# Substitutions in a minibinder against a Brucellaceae OB-fold protein

The target is a bacterial OB-fold domain-containing protein from Brucellaceae.

Target sequence: MTSIKQYMIQFALMLGLFSLGSIDVSRAQFLDAFRARNTITADAITRTPVGTRVVLTGSIKSNVRRAQYVFQDRTGPTRVRIEREVWRGREINTKNKIEIRGRVENDVRGRFIDVYYFKIVE

Starting binder sequence: SREALDAAVIDDLRYLGVHVLRLLRNDKSISEEERERIKRIFMAGLELIFAVGRARGNKEMMEVAEEFMRELREV

Computed backbone of the complex, before any changes:
């Protein structure tokens, strides 16, 4: 489990590189290509390494327990976790098509996506 | 390009900010002294990102930073 200290270290590193104006075109191009490569479908989650940041497009179909939902795209369902910090008081219905960004995680019930951002695409 | 870098920073901020807020709210092992230090450091970083967003005319960068500043004040 990643501690708050580890997240703050990552934040400080991001700020350091950003504040120094160290714009490495190769690094920016690498990061952009890496993020594009991680656009996947729900059926790929079981073979995606834990810790991978992923982007999926689909719909929330049901709530299965506190902060956990069935997310479905054209390839099938997967379990997602969307906490209050991500909802930010917004509501969506099962007809909304959303793009989610999350990290692949594992718990006693198996793999899921820990969502850190979503936007409505329809 | 500059636009790609800015987009990467915004995505990292969304990722890191959500986790920092979640842990500040829920991790009872964080001492009050450490909690206040983290809030000060995170707030300062958000203000910097906002200022850079303003200087570059990047509305999304300003909006994301401002949203986290509001949330941070409530934890």
């Amino acid at each position: 489990m990643t501690s708050i200290k580890q997240y703050m270290i990552q934040f400080a590193l991001m700020l350091g590189l950003f504040s120094l104006g160290s714009i490495d075109v190769s690094r920016a191009q690498f990061l952009d290509a890496f993020r594009a490569r991680n656009t996947i479908t729900a059926d790929a989650i079981t073979r995606t390494p834990v810790g991978t940041r992923v982007v999926l497009t689909g719909s929330i179909k049901s709530n299965v327990r506190r902060a956990q939902y069935v997310f479905q795209d054209r390839t099938g369902p997967t379990r997602v976790r969307i906490e209050r910090e991500v909802w930010r008081g917004r509501e969506i219905n099962t007809k909304n098509k959303i793009e989610i960004r999350g990290r692949v995680e594992n718990d006693v019930r198996g793999r899921f996506i820990d969502v850190y951002y979503f936007k409505i695409v329809e | 390009s500059r636009e790609a870098l800015d987009a990467a920073v915004i995505d990292d901020l969304r990722y890191l900010g959500v986790h920092v807020l979640r842990l500040l709210r829920n991790d009872k092992s964080i001492s009050e002294e450490e909690r206040e230090r983290i809030k000060r450091i995170f707030m300062a970083g958000l203000e910097l990102i906002f200022a850079v967003g303003r200087a570059r005319g990047n509305k999304e960068m300003m909006e994301v930073a401002e949203e986290f500043m509001r949330e941070l004040r409530e934890v």

All structures are computed models of binder and target together, and all binding outcomes are predictions rather than measurements.

## 1. V9I

The starting binder serves as the first reference. Its Val9, in helix 1, rests against target Phe18. With the V9I substitution, the binder is predicted to bind less strongly.

Ile9 finds no steady partner, the binder shifts, and other positions lose contacts with target Tyr7, Gln10 and Arg35. In this setting, the extra carbon seems to disturb the seating of the helix. The reference is unchanged.

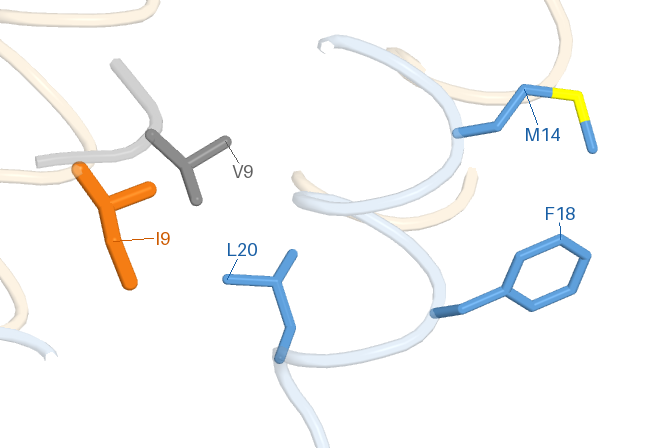
V9I beside target Met14, Phe18 and Leu20, with the old side chain gray, the new one orange and target residues blue. Only one of the repeated predictions is pictured each time, with dashes for its possible hydrogen bonds; the description keeps to bonds found in a majority of the models.

## 2. V52F

Binder Val52 reaches target Phe18 from helix 2. Placed in the reference, V52F shifts predicted binding unfavorably.

The new ring only grazes Phe18, while binder His19 and Leu23 lose their packing against target Tyr7. Phenylalanine is probably too bulky to sit where the compact valine does, and valine stays.

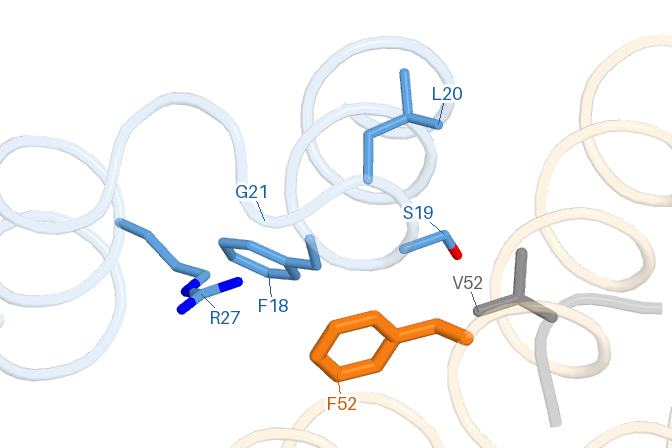
V52F with target Phe18, Ser19, Leu20, Gly21 and Arg27.

## 3. D12Q

Asp12, in binder helix 1, lies against target Met14 and forms a salt bridge with target Arg53. All told, the D12Q mutant is predicted to bind far more strongly, and it becomes the reference.

Gln12 keeps the Met14 contact and hydrogen-bonds to Arg53. Elsewhere, binder Leu5 gains target Phe18 and Ser22, and binder Ser1 forms a backbone hydrogen bond with target Val25. A longer, neutral amide may satisfy the arginine while sparing the cost of burying a charge beside methionine.

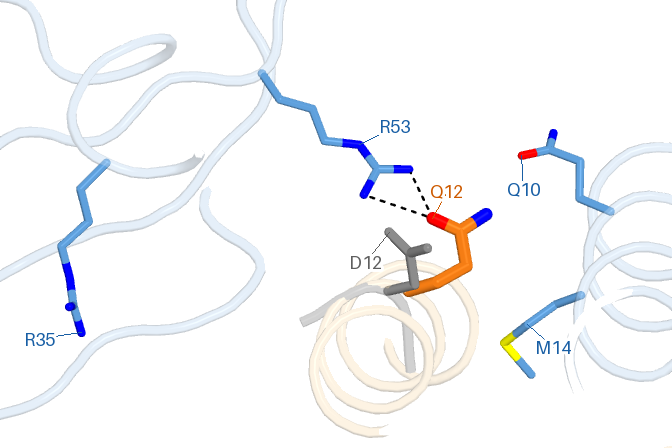
D12Q among target Gln10, Met14, Arg35 and Arg53.

## 4. F42Y

Phe42, in binder helix 2, sits against target Met8 and Phe11. If the reference receives F42Y, it is expected to bind far less strongly.

Tyr42 touches the same residues, but binder Val20 loses Met8, and contacts near the binder's N-terminus rearrange. The added hydroxyl probably fits poorly in a nonpolar patch, where it would shed water without gaining a partner. Phenylalanine is retained.

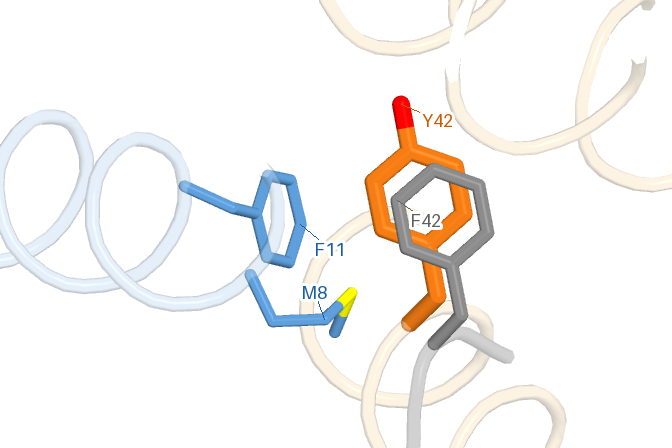
F42Y beside target Met8 and Phe11.

## 5. R25G

Late in helix 1, binder Arg25 forms a salt bridge with target Glu85 and touches the like-charged target Arg84. Introducing R25G moves computed binding in an unfavorable direction.

Gly25 has no lasting contact with the target. Losing the salt bridge apparently outweighs any relief of repulsion, and glycine may also loosen the helix. The substitution is dropped.

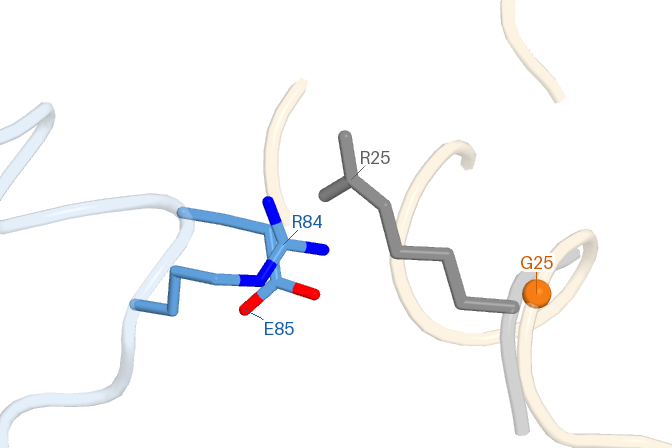
R25G near target Arg84 and Glu85.

## 6. L16Q

Leu16, midway along binder helix 1, nestles among target Tyr7, Gln10 and Phe11. Overall, the L16Q mutant binds far more weakly in the model.

Gln16 still meets Gln10 and Phe11 but loses Tyr7, and the N-terminal contacts gained with D12Q disappear. A polar amide is likely a poor replacement for hydrocarbon between aromatic rings, so leucine remains.

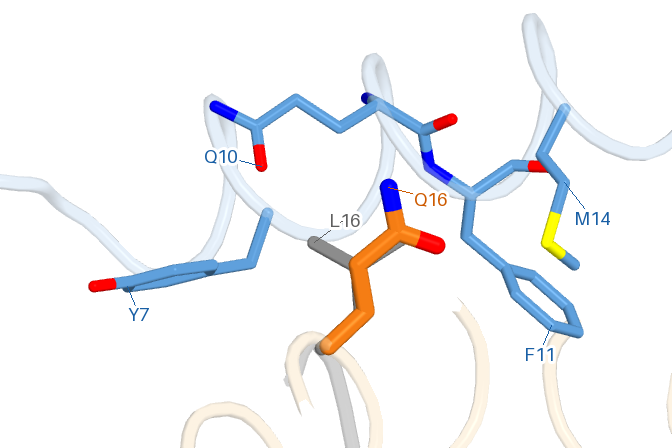
L16Q among target Tyr7, Gln10, Phe11 and Met14.

## 7. H19L

One helical turn farther on, binder His19 also leans on target Tyr7. A binder carrying H19L is predicted to hold the target less tightly.

Leu19 preserves that contact, although binder Tyr15 loses its own packing against Tyr7. Hydrophobic contact alone seems insufficient here, and the flat, polar ring of histidine may suit the site better. The reference stands.

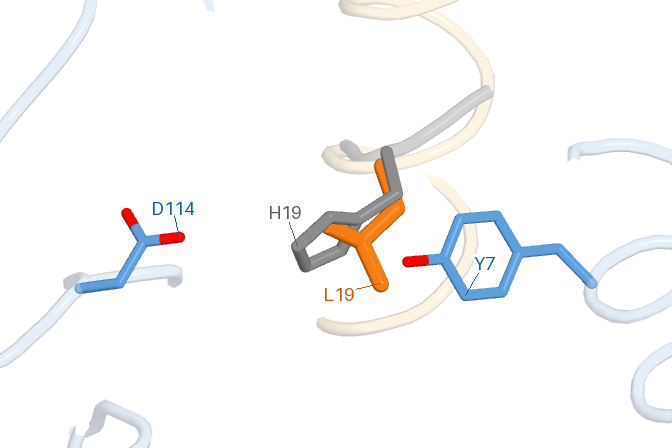
H19L with target Tyr7 and Asp114.

## 8. H19W

H19W replaces the same binder histidine, next to target Tyr7, with a larger aromatic group. In the reference, it shifts predicted binding sharply for the worse.

Trp19 still touches Tyr7, but distant binder Leu5 parts from target Phe18 and Ser22. The indole may displace the helix. Both mutants at this position suggest a preference for a small polar ring, and histidine is kept.

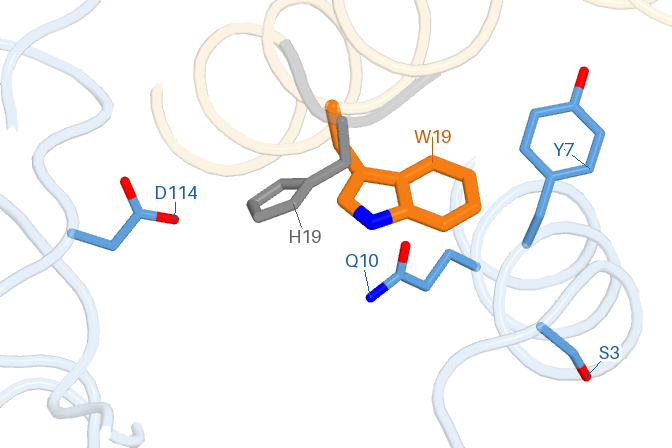
H19W with target Ser3, Tyr7, Gln10 and Asp114.

## 9. D11L

Binder Asp11, in helix 1, forms salt bridges with target Arg53 and Arg101 and a hydrogen bond with target Tyr116. Taken as a whole, the D11L mutant is computed to bind far more weakly and is discarded.

The mutant cannot be placed reliably on the target, so its contacts are unknown. Leucine can make none of these polar interactions, which suggests that the carboxylate anchors the binder.

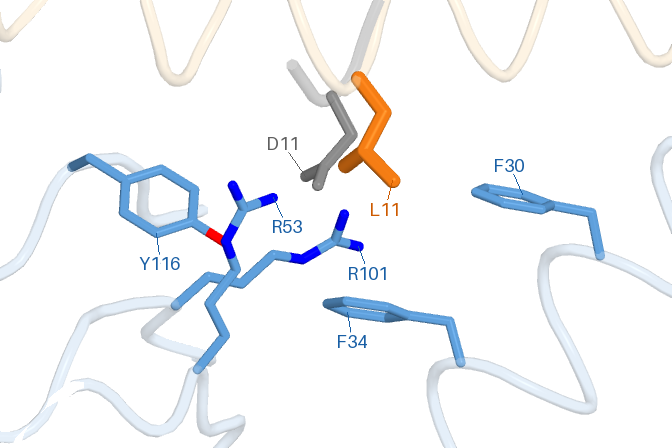
D11L with target Phe30, Phe34, Arg53, Arg101 and Tyr116.

## 10. E71D

Glu71, in binder helix 3, lies against target Arg88 and pairs with its charge. With E71D, the binder is expected to bind about as strongly as before.

Asp71 loses the packing but keeps the salt bridge, and binder Glu3 gains a contact with target Arg27. Side-chain length seems to matter little here, and the reference keeps glutamate.

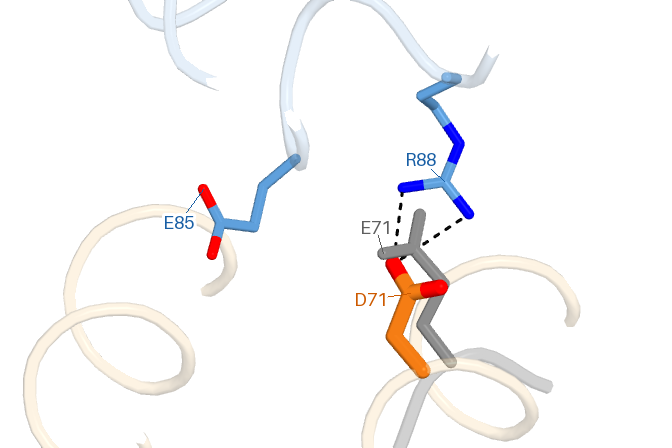
E71D near target Glu85 and Arg88.

## 11. R56Y

Arg56, in binder helix 2, only brushes target Phe18. Putting R56Y into the reference weakens predicted binding.

Tyr56 makes no persistent target contact, so the neighboring aromatic ring offers it no evident benefit. Contacts along binder helix 1 change, but they do not clearly explain the decline. Arginine stays.

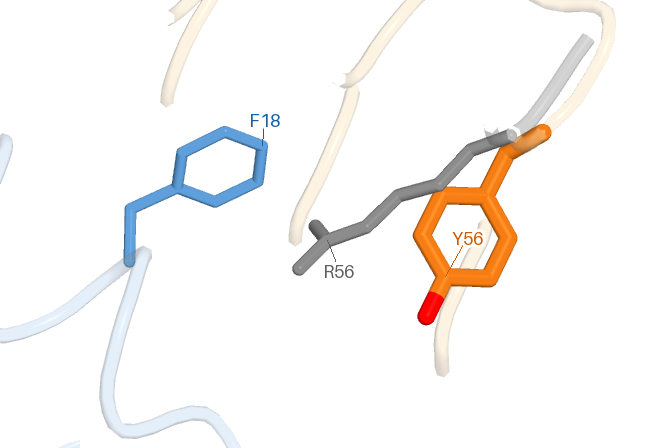
R56Y near target Phe18.

## 12. R14V

Binder Arg14, in helix 1, lies along target Tyr116 and Tyr117. All told, the R14V mutant has far weaker predicted binding and is set aside.

No dependable arrangement of the complex emerges. A short, branched valine probably cannot cover the tyrosines as the long arginine does, and it is also less favorable in a helix.

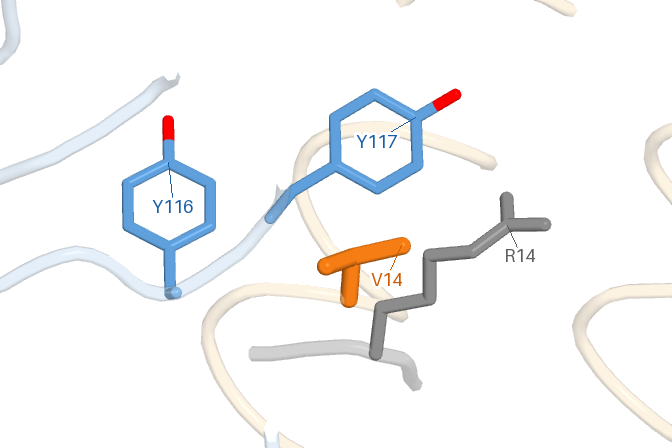
R14V beside target Tyr116 and Tyr117.

## 13. V18M

Val18, in binder helix 1, contacts target Glu85, Val86 and Tyr116. If V18M is introduced, the binder is predicted to bind less strongly.

Met18 retains only Tyr116. Its flexible chain apparently gives up the close fit of valine without finding anything in return, and the reference is unchanged.

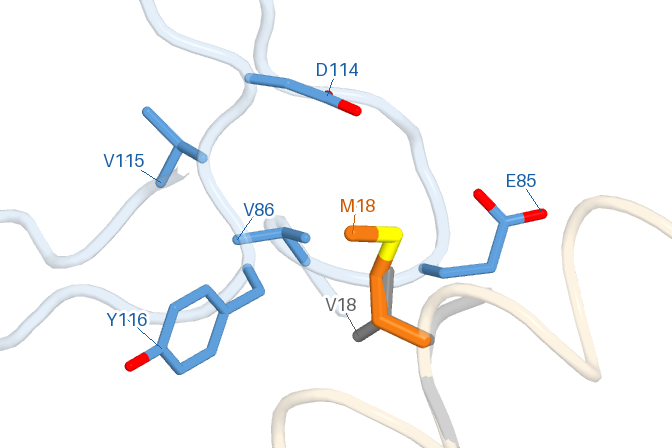
V18M among target Glu85, Val86, Asp114, Val115 and Tyr116.

## 14. V18Y

V18Y puts an aromatic ring at the same binder position, where valine meets target Glu85, Val86 and Tyr116. The substitution shifts predicted binding favorably and joins D12Q in the reference.

Tyr18 keeps those partners, reaches target Glu83 and hydrogen-bonds to target Asp114. Binder Leu5 and Val9 also gain target Phe30. Since methionine does not help, the benefit probably comes from a rigid ring with a polar tip rather than size alone. The backbone bond between binder Ser1 and target Val25 disappears, suggesting that it is dispensable.

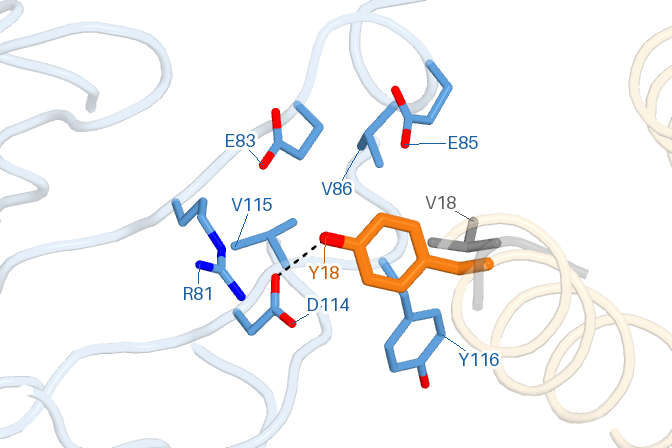
V18Y among target Glu83, Glu85, Val86, Asp114 and Tyr116.

## 15. E71R

In the new reference, binder Glu71 in helix 3 has only marginal contact with target Glu85. On balance, the charge-reversed E71R mutant is predicted to bind much as the reference does.

Arg71 settles against Glu85 without forming a salt bridge. Tolerance of either charge suggests a peripheral position, and the substitution is not adopted.

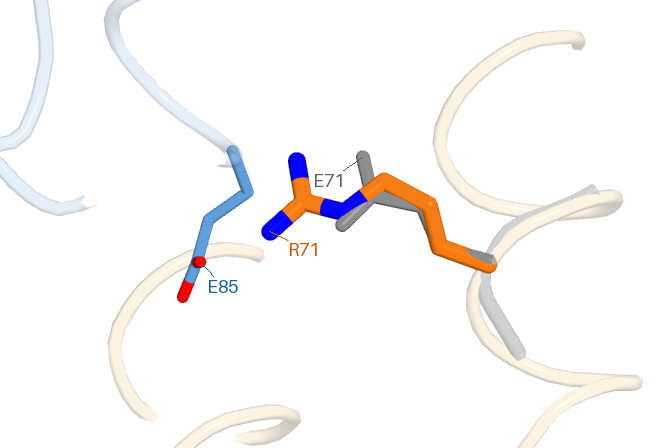
E71R near target Glu85.

## 16. L23I

Binder Leu23, in helix 1, rests on target Ile4 and Tyr7. With L23I in place, the binder is expected to bind about equally well.

Ile23 keeps both partners, so this patch seems to accept either branching pattern in a nonpolar side chain of this size. The reference retains leucine.

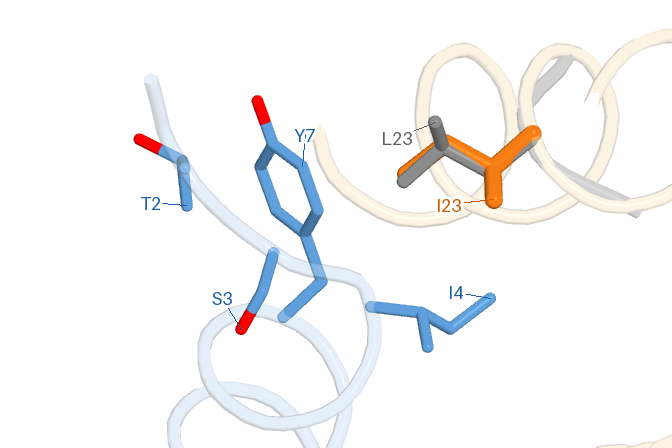
L23I with target Thr2, Ser3, Ile4 and Tyr7.

## 17. V9I

With D12Q and V18Y present, Val9 in binder helix 1 touches target Phe30 as well as Phe18. Placed in this reference, V9I shifts predicted binding favorably and is carried forward.

Ile9 keeps both rings and adds target Met14. Binder Ala8 and Gln12 gain Phe30 and binder Leu13 gains Met14, although binder Leu5 and Met61 lose Phe18. The contrast with the first mutant suggests that the intervening substitutions seat the helix where the extra carbon fills useful space. Whether this requires one of them or both is unresolved.

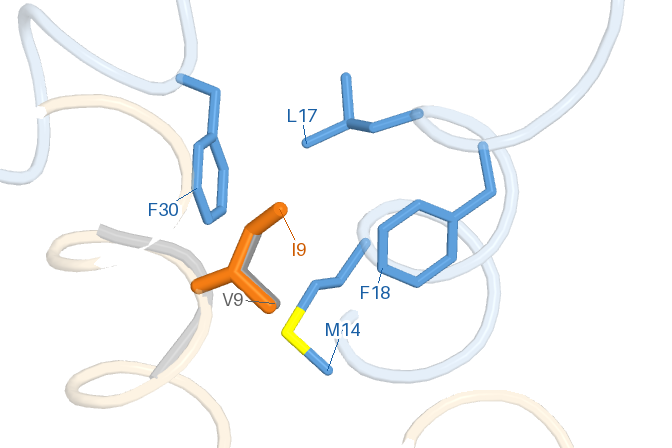
V9I among target Met14, Leu17, Phe18 and Phe30.

## The resulting design and the target's preferences

The best design combines V9I, D12Q and V18Y and is predicted to bind far more strongly than the starting binder.

Final binder sequence: SREALDAAIIDQLRYLGYHVLRLLRNDKSISEEERERIKRIFMAGLELIFAVGRARGNKEMMEVAEEFMRELREV

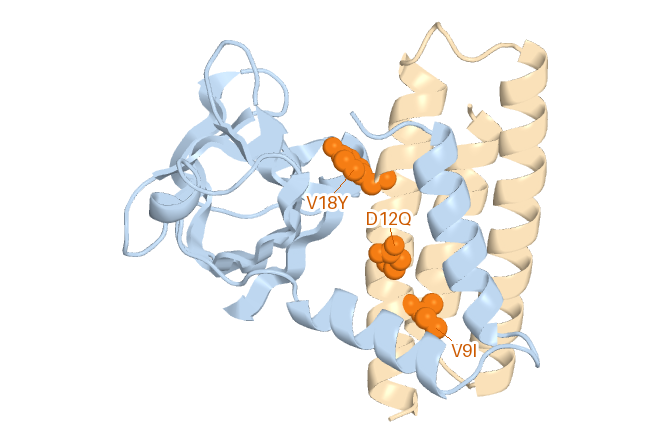
The final complex, with the target pale blue, the binder pale orange and the side chains changed by V9I, D12Q and V18Y as orange spheres.

The predictions favor an interface carried mainly by binder helix 1. Its polar side calls for an acid at position 11, facing target Arg37, Arg53 and Arg101, and a neutral amide at position 12. Binder Arg14 supplies a long side chain across target Tyr116 and Tyr117, binder Tyr18 reaches target Asp114, and binder Arg25 pairs with target Glu85. Histidine is preferred at position 19, where it hydrogen-bonds to target Tyr7 in the final model.

On the nonpolar side, the models favor binder Leu16 and Phe42 around target Phe11, and a compact binder Val52 against target Phe18. Isoleucine is favored at position 9 in the binder that already carries Gln12 and Tyr18, though not in the starting design. Positions 23 and 71 tolerate the substitutions examined.

The predictions argue against adding polarity at binder positions 16 and 42, placing large rings at 19, 52 and 56, using methionine at 18, or trading the charged residues at 11, 14 and 25 for side chains that lack their charge or reach.